The target is the spore coat protein of an Acholeplasmataceae bacterium, or possibly one domain of it.

Target sequence: MNDKELMNDLLATVKFNCDLFLNGTIESSTPDVREAFNASLFESLRIQDEIAKKLSERGWYQINLVEPAKVQQTEKKFANQSFS

Starting antibody Fv, numbered sequentially along each chain: VH: EVQLQQSGPELVKPGASVKISCKASGYTFTNYAMNWVKQSPEKSLEWIGEMQPDIGRATYNQNFKAKATLTVDQSSSTAYMQLKSLTSEDSAVYYCAREEWILNGGLFFLLSVWGTGTTVTVSS VL: DIQMTQSPASLSASVGATVTITCRTSENIGKDLAWYQQRQGKSPQLLVYAASKLADGVPSRFSGSGSGTQYSLKINSLQSEDVARYYCQHDSSLPFTFGGGTQLEIK

Computed backbone of the complex, before any changes:
Amino acid sequence: MNDKELMNDLLATVKFNCDLFLNGTIESSTPDVREAFNASLFESLRIQDEIAKKLSERGWYQINLVEPAKVQQTEKKFANQSFS
Amino acid sequence: EVQLQQSGPELVKPGASVKISCKASGYTFTNYAMNWVKQSPEKSLEWIGEMQPDIGRATYNQNFKAKATLTVDQSSSTAYMQLKSLTSEDSAVYYCAREEWILNGGLFFLLSVWGTGTTVTVSS
Amino acid sequence: DIQMTQSPASLSASVGATVTITCRTSENIGKDLAWYQQRQGKSPQLLVYAASKLADGVPSRFSGSGSGTQYSLKINSLQSEDVARYYCQHDSSLPFTFGGGTQLEIK
């Protein structure tokens, strides 16, 4: 019980850090700083994936799989948009 | 002091069952998963499975799914493993081990405290 | 299942020597590797986790290194109490698997 709750709180924190590093990457104008944020972002994503898989194997976390039909629907939605 | 005290040695006949106990002390029993490991006479180690004592959920190595059943008694802080349909291949020392996790540049699961071991000997 | 190949199977060295035990894995496990020591007639004890981090109370003459698929346990200034069997184990996924073990003896 206690470990399961702590691990889900941990996963939420790692997801928050991913958001933080993504924002840092997007808002940085200095190439070296931007690259450092980007590297940290991808490392945090790797760690998040590892944590989620380890927790899922033990039944402490449920990974939500994206359905192929939902992916196709999203692709159609964005295929006709232009971004400025 | 954290301790895992296992039941004594078992001498059993082929086809019988045995139930090994692992009594935990010195920590909150329901806060940690309990693992079981087989050590063959050739000294190889095999992970059997883990038990989450708060909810009674076990996860098994596929190789032991038909052999082992993991249970707990929360009121006595005791984990159990039953081995059924014993053959000479099941003769081994069996350990319980408390699982811990550590976050330190990643998530790591480790077997931090091991029980005293239970020797099971299957003979005709 | 992840295969763990541990070498050597046995080794003998003098007190004061430096020895190295290796563990090779069938797939990339990153830093998800632990080392255990089992003295004769005793239960295993954790030495190293996360490939290189010492467990509490473990002497600094022990060190772990490696990543990916190759890992090492090094014992500097070998002591007589280091006579034991050593195992690597991965925690990358279930099931956990162990190396075959290395028996260390003093000459």

All structures and effects on binding described here are computed predictions, not measurements.

Step 1 tests VL D32E, for which binding is expected to fall. In the starting design, VL D32 in CDR-L1 forms a salt bridge with target K54 but also lies close to the like charge of target E50. The variant cannot be placed on the target with confidence, so its contacts are unknown. Glutamate keeps the negative charge and extends it by one methylene, which may worsen the repulsion or spoil the salt bridge. The starting design remains the running best.

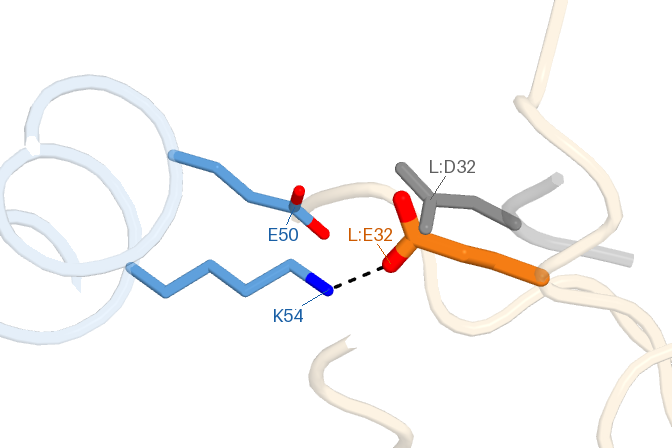
VL D32E beside target E50 and K54, with the old side chain in gray, the new one in orange and target residues in blue. In every panel, a dashed line is a polar contact in that particular model; the description keeps to bonds found in a majority of the models.

Step 2 tests VL S92A, which is annotated as affinity-neutral in the prediction. This CDR-L3 residue only grazes target K54, whether it is serine or alanine. The serine hydroxyl therefore appears to contribute little, and another small side chain serves equally well. The substitution is not carried forward.

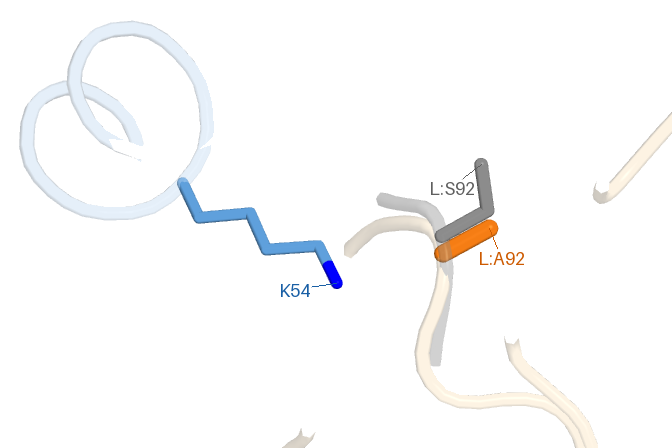
VL S92A near target K54.

In step 3, the VL S92P substitution is predicted to compromise affinity for the target. The slight contact of serine with target K54 has no counterpart to compare, because the variant yields no reliable pose. Since alanine is tolerated here, loss of the hydroxyl is an unlikely cause. Proline restricts the backbone and may distort CDR-L3, where the neighboring VL D91 holds target K54 through a salt bridge and a backbone hydrogen bond. Serine is retained.

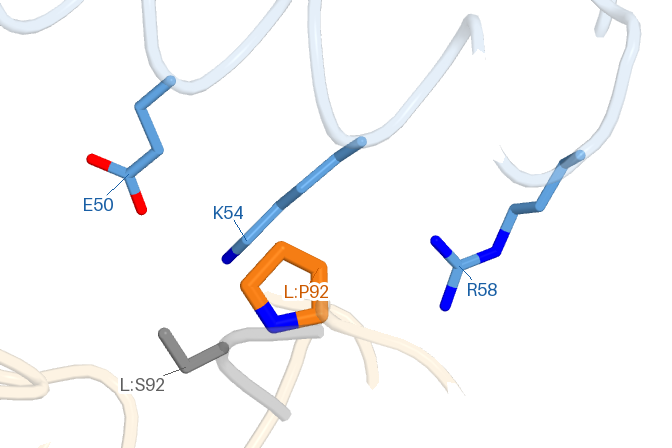
VL S92P laid onto the earlier design's pose, with target E50, K54 and R58.

In step 4, the binder bearing VH L107A is modelled to engage the target about as tightly as the running best does. VH L107 in CDR-H3 packs against target M7, I51 and K54, and its backbone hydrogen-bonds to K54. Alanine keeps no consistent contact with the target. VH W101 also loses its hydrogen bond to target D3, and VH F109 loses its packing against target K54 and W60.

New contacts may offset these losses. VH N31 now rests against target N2 and forms a backbone-to-backbone hydrogen bond with target D3, while VL F96 meets target R58. The starting design remains the running best.

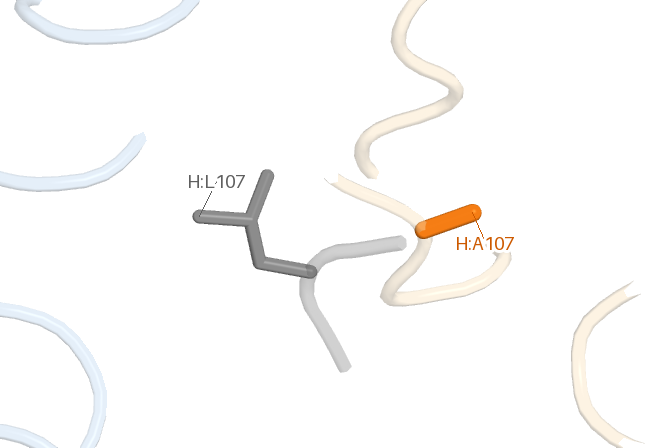
VH L107A with the old binder laid onto the new pose, where no target residue is close enough to be drawn.

Step 5 combines VH E99Q and VL D32N, and in this variant the predicted interaction with the target is strengthened. Both substitutions replace an acid with an amide of similar size. VH E99 in CDR-H3 forms a salt bridge with target R58, whereas glutamine only brushes target D3, R58 and W60. At VL 32, asparagine gives up the salt bridge to target K54 but removes the like charge beside target E50, touching both only lightly. The salt bridge from VL D91 to target K54 disappears too. Hydrogen bonds form from VH D54 to target N2 and from the VH L107 backbone to target E50.

Shedding negative charge near the target's acidic residues may be worth more than the lost salt bridges, although neither substitution can be credited separately. The double variant becomes the running best.

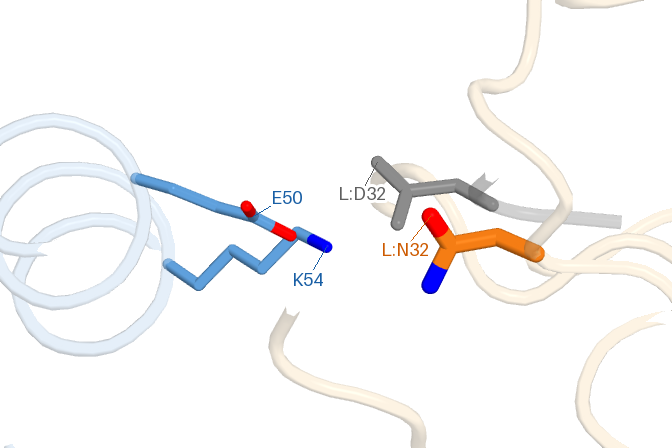
VL D32N beside target E50 and K54.

In step 6, computed binding after VH Q52M is stronger. VH Q52 in CDR-H2 hydrogen-bonds to target W60 and packs against it. Methionine gives up the hydrogen bond, keeps the packing and also reaches target N2. VH A33 gains contact with target W60 and VH L107 with target E50, although VH D54 now lies near the like charge of target E5. A flexible, nonpolar side chain plausibly suits the tryptophan ring better than an amide does. VH M52 joins the running best.

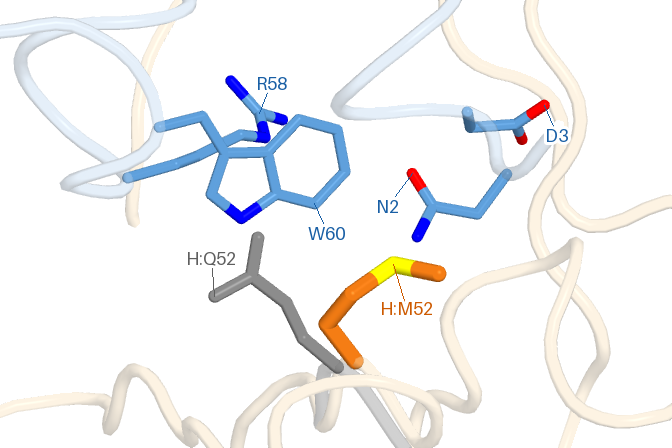
VH Q52M with target N2, D3, R58 and W60.

For VH F109L, in step 7, the model expects binding to fall. The phenylalanine in CDR-H3 lies against target M7, K54 and R58, but leucine reaches only K54. VH W101 picks up contacts with target K54, R58 and W60, while the packing of VH A33 on target W60 and of VH M52 on target N2 is lost. Relief of the like-charge contact between VH D54 and target E5 does not rescue the variant. The broad aromatic ring seems to be needed to span the methionine and the long lysine and arginine side chains. Phenylalanine stays.

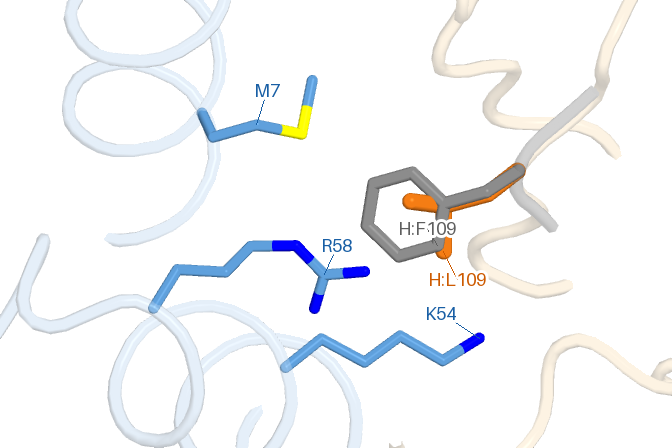
VH F109L with target M7, K54 and R58.

Step 8 tests VH W101Y, whose predicted annotation is affinity-reducing. VH W101 in CDR-H3 hydrogen-bonds to target D3 and covers D3, L6, M7 and L10 along one target helix. Tyrosine keeps only the packing against D3 and M7, and VH L107 loses its packing against target E50. A smaller ring with a polar tip may be a poorer match for this largely nonpolar patch. The running best is unchanged.

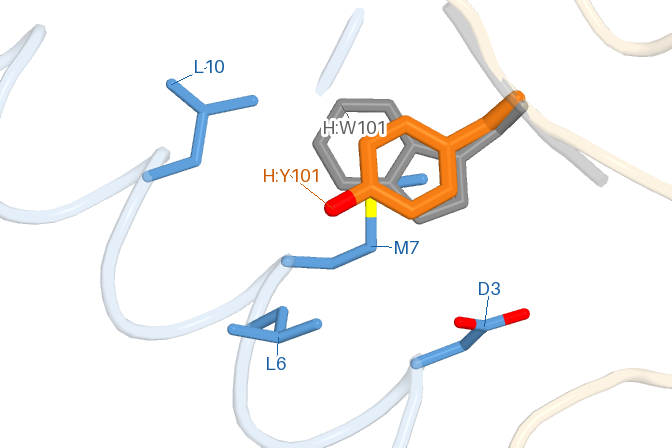
VH W101Y with target D3, L6, M7 and L10.

In step 9, the VH L107E substitution is predicted to compromise affinity severely. The leucine packs against target E50, I51 and K54, and its backbone hydrogen-bonds to E50 and K54. With glutamate, no dependable pose emerges. Because alanine is tolerated here in the starting design, the added charge is a likelier cause than the loss of leucine. A carboxylate would sit beside both the acidic target E50 and the nonpolar target I51. The substitution is discarded.

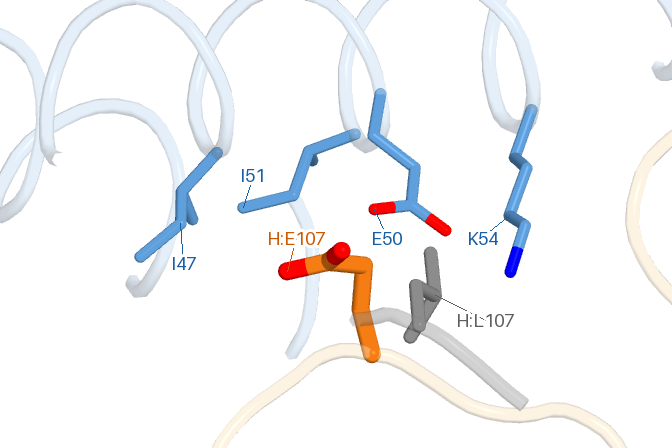
VH L107E with target I47, E50, I51 and K54.

In step 10, the binder bearing VH L107I is expected to engage the target more tightly than the running best does. Isoleucine preserves the packing against target E50, I51 and K54 and the backbone hydrogen bond to E50, though not the one to K54.

The gains lie elsewhere. VH Y32 meets target D3, VH M52 extends to target K4, and VH D54 forms a salt bridge with K4, while VH W101 loses a hydrogen bond to target D3. The β-branched side chain remains nonpolar and may adjust CDR-H3 so that the other VH loops sit better on the target's N-terminal end. This variant becomes the running best.

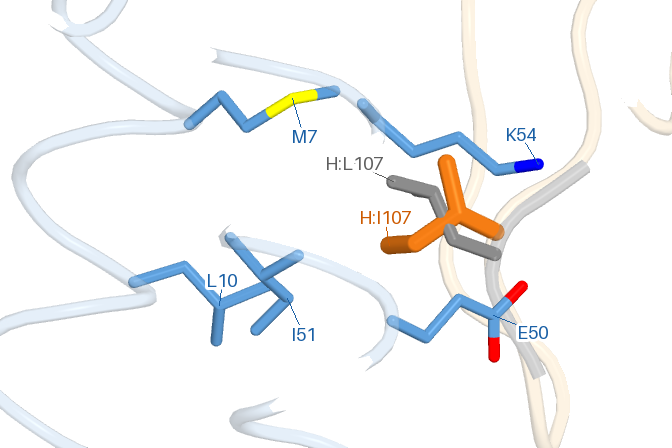
VH L107I with target M7, L10, E50, I51 and K54.

Step 11 combines VH E100S and VH W101L, and in this variant the modelled interaction with the target is roughly preserved. VH 100 has only marginal contact with target D3 as either residue. At VH 101, leucine keeps the packing against target D3 and M7 but not L6 and L10, and a hydrogen bond from its own backbone to D3 replaces tryptophan's bond to the D3 backbone. VH I107 gains contact with target M7 and VH F109 with target W60. VH Y32 leaves target D3, and the VH I107 backbone bond to target E50 is lost.

Leucine gives up the same packing as tyrosine does in step 8, so coverage of target L6 and L10 cannot alone explain the outcomes. Its wholly nonpolar side chain may fit better, or removing the acid near target D3 may compensate. Neither substitution is carried forward.

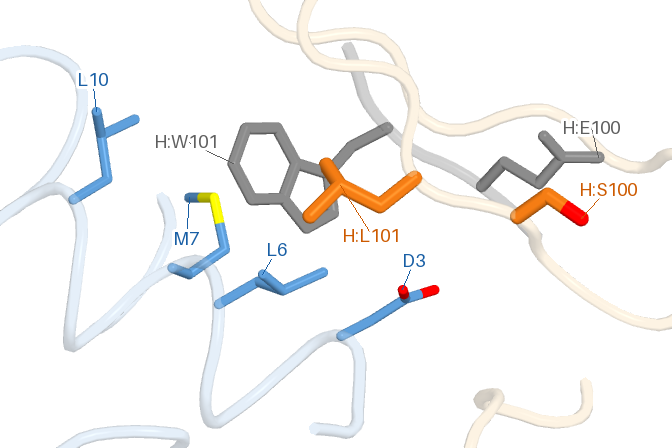
VH W101L and VH E100S with target D3, L6, M7 and L10.

In step 12, predicted binding after VH N31S and VH Q99E together is much weaker. Local contacts hardly change. Serine in CDR-H1 retains asparagine's packing against target N2 and its backbone-to-backbone hydrogen bond with target D3. Glutamate, like glutamine, only skims target D3, R58 and W60, and does not recover the starting design's salt bridge to R58. Target K4, however, loses both its contact with VH M52 and its salt bridge with VH D54.

An unpaired acid near target D3 could be costly, in keeping with step 5, but the effect cannot be separated from that of VH N31S. The running best keeps VH N31 and Q99.

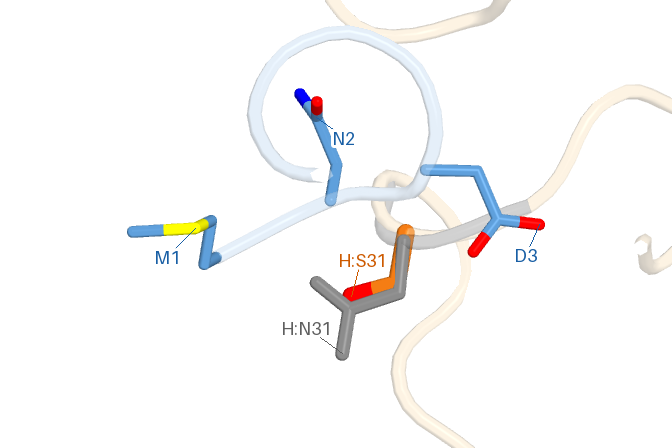
VH N31S with target M1, N2 and D3.

For VL L94M, in step 13, the model expects binding to fall sharply. Both side chains at this CDR-L3 position pack against target E57 and R58, and the backbone hydrogen bond to E57 persists. Farther away, VH Y32 loses target D3, VH M52 loses target K4, and VH R57 loses its hydrogen bond to the target R58 backbone, while VH W101 gains one to target D3. The local contacts do not explain so large a drop, though the longer methionine may shift how the Fv sits. Leucine is kept.

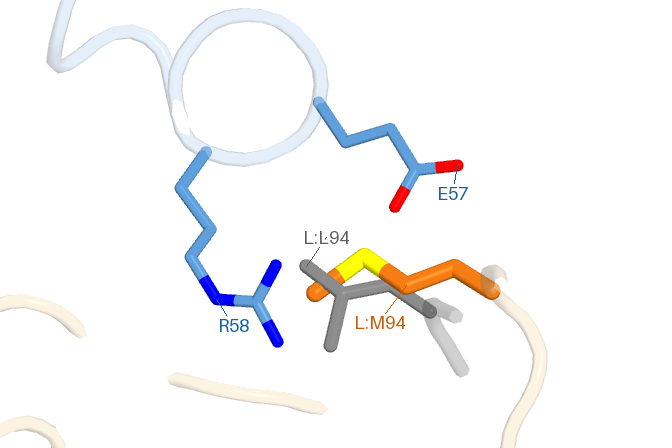
VL L94M with target E57 and R58.

Step 14 tests VH M52I, which is annotated as strongly affinity-reducing in the prediction. Methionine spans target N2, K4 and W60, whereas isoleucine touches only W60. The VH N31 backbone bond and VH Y32 packing at target D3 are lost, as is the salt bridge from VH D54 to target K4, although VH W101 gains a hydrogen bond to D3. Read with step 6, this suggests that the position needs length and flexibility as well as nonpolar character. Methionine stays.

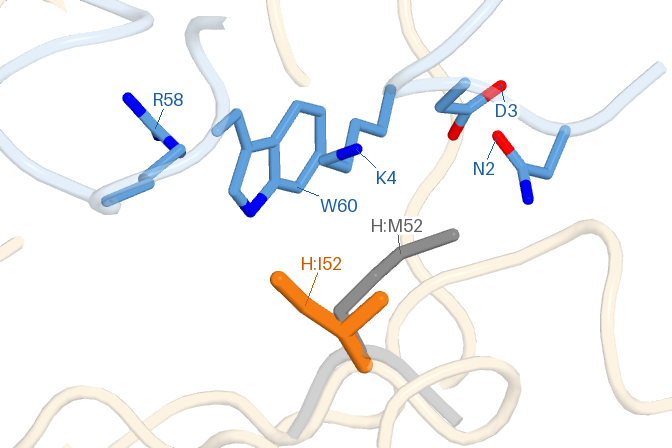
VH M52I with target N2, D3, K4, R58 and W60.

In step 15, the VH T59F substitution is predicted to compromise affinity heavily. VH T59 in CDR-H2 hydrogen-bonds to the backbone of target R58. Phenylalanine has no side-chain group to make that bond and merely grazes target E57. Hydrogen bonds appear from VH W101 to target D3 and from the VH I107 backbone to target K54, but VH Y32 loses target D3, and VH M52 and D54 both lose target K4. A small polar side chain probably suits this stretch of target backbone better than a bulky ring. Threonine is retained.

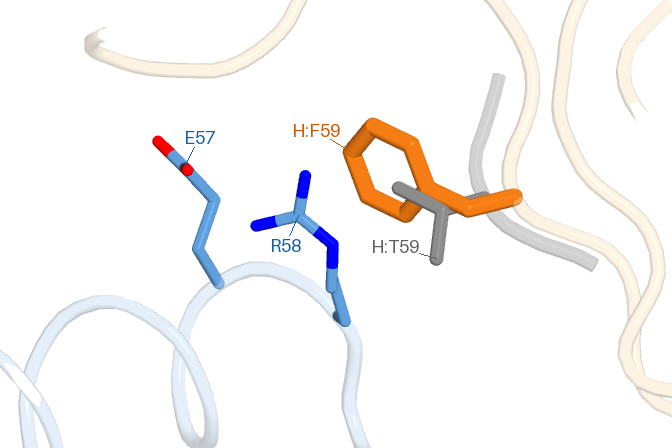
VH T59F with target E57 and R58.

The overall best is the design from step 10, which carries VH Q52M, VH E99Q, VH L107I and VL D32N. It is predicted to bind far better than the starting design, and its modelled interface is of moderate confidence.

Final sequence: VH: EVQLQQSGPELVKPGASVKISCKASGYTFTNYAMNWVKQSPEKSLEWIGEMMPDIGRATYNQNFKAKATLTVDQSSSTAYMQLKSLTSEDSAVYYCARQEWILNGGIFFLLSVWGTGTTVTVSS VL: DIQMTQSPASLSASVGATVTITCRTSENIGKNLAWYQQRQGKSPQLLVYAASKLADGVPSRFSGSGSGTQYSLKINSLQSEDVARYYCQHDSSLPFTFGGGTQLEIK

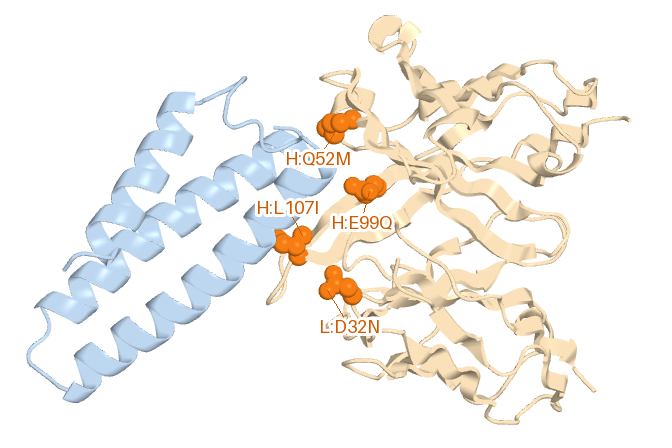
The whole final complex, with the target in pale blue, the binder in pale orange and side chains that differ from the start as orange spheres.

Against this target, the predictions favor nonpolar coverage of the helical surface formed by target L6, M7, L10, I51 and K54, supplied by CDR-H3. Isoleucine is the preferred residue tested at VH 107, and phenylalanine outperforms leucine at VH 109. Tryptophan is favored over tyrosine at VH 101, where leucine is tolerated when paired with VH E100S. At VH 52, the long, flexible methionine is preferred and links target W60 to N2 and K4.

Polar contacts surround this packing. The VH N31 backbone pairs with target D3, VH D54 with target N2 and K4, and VH E50 with target R58, while VH R57 and T59 bond to the target backbone around R58 and G59. Leucine is favored at VL 94, against target E57 and R58. The contact between VH M52 and target K4 is missing from all the much weaker variants that have a usable pose, so it appears worth preserving, although it may only reflect a well-seated binder.

The predictions favor neutral amides at VH 99 and VL 32, taken as a pair, even at the cost of salt bridges. They disfavor glutamate near target E50, whether at VH 107 or VL 32, as well as proline at VL 92, a shorter branched side chain at VH 52, methionine at VL 94 and a bulky ring at VH 59.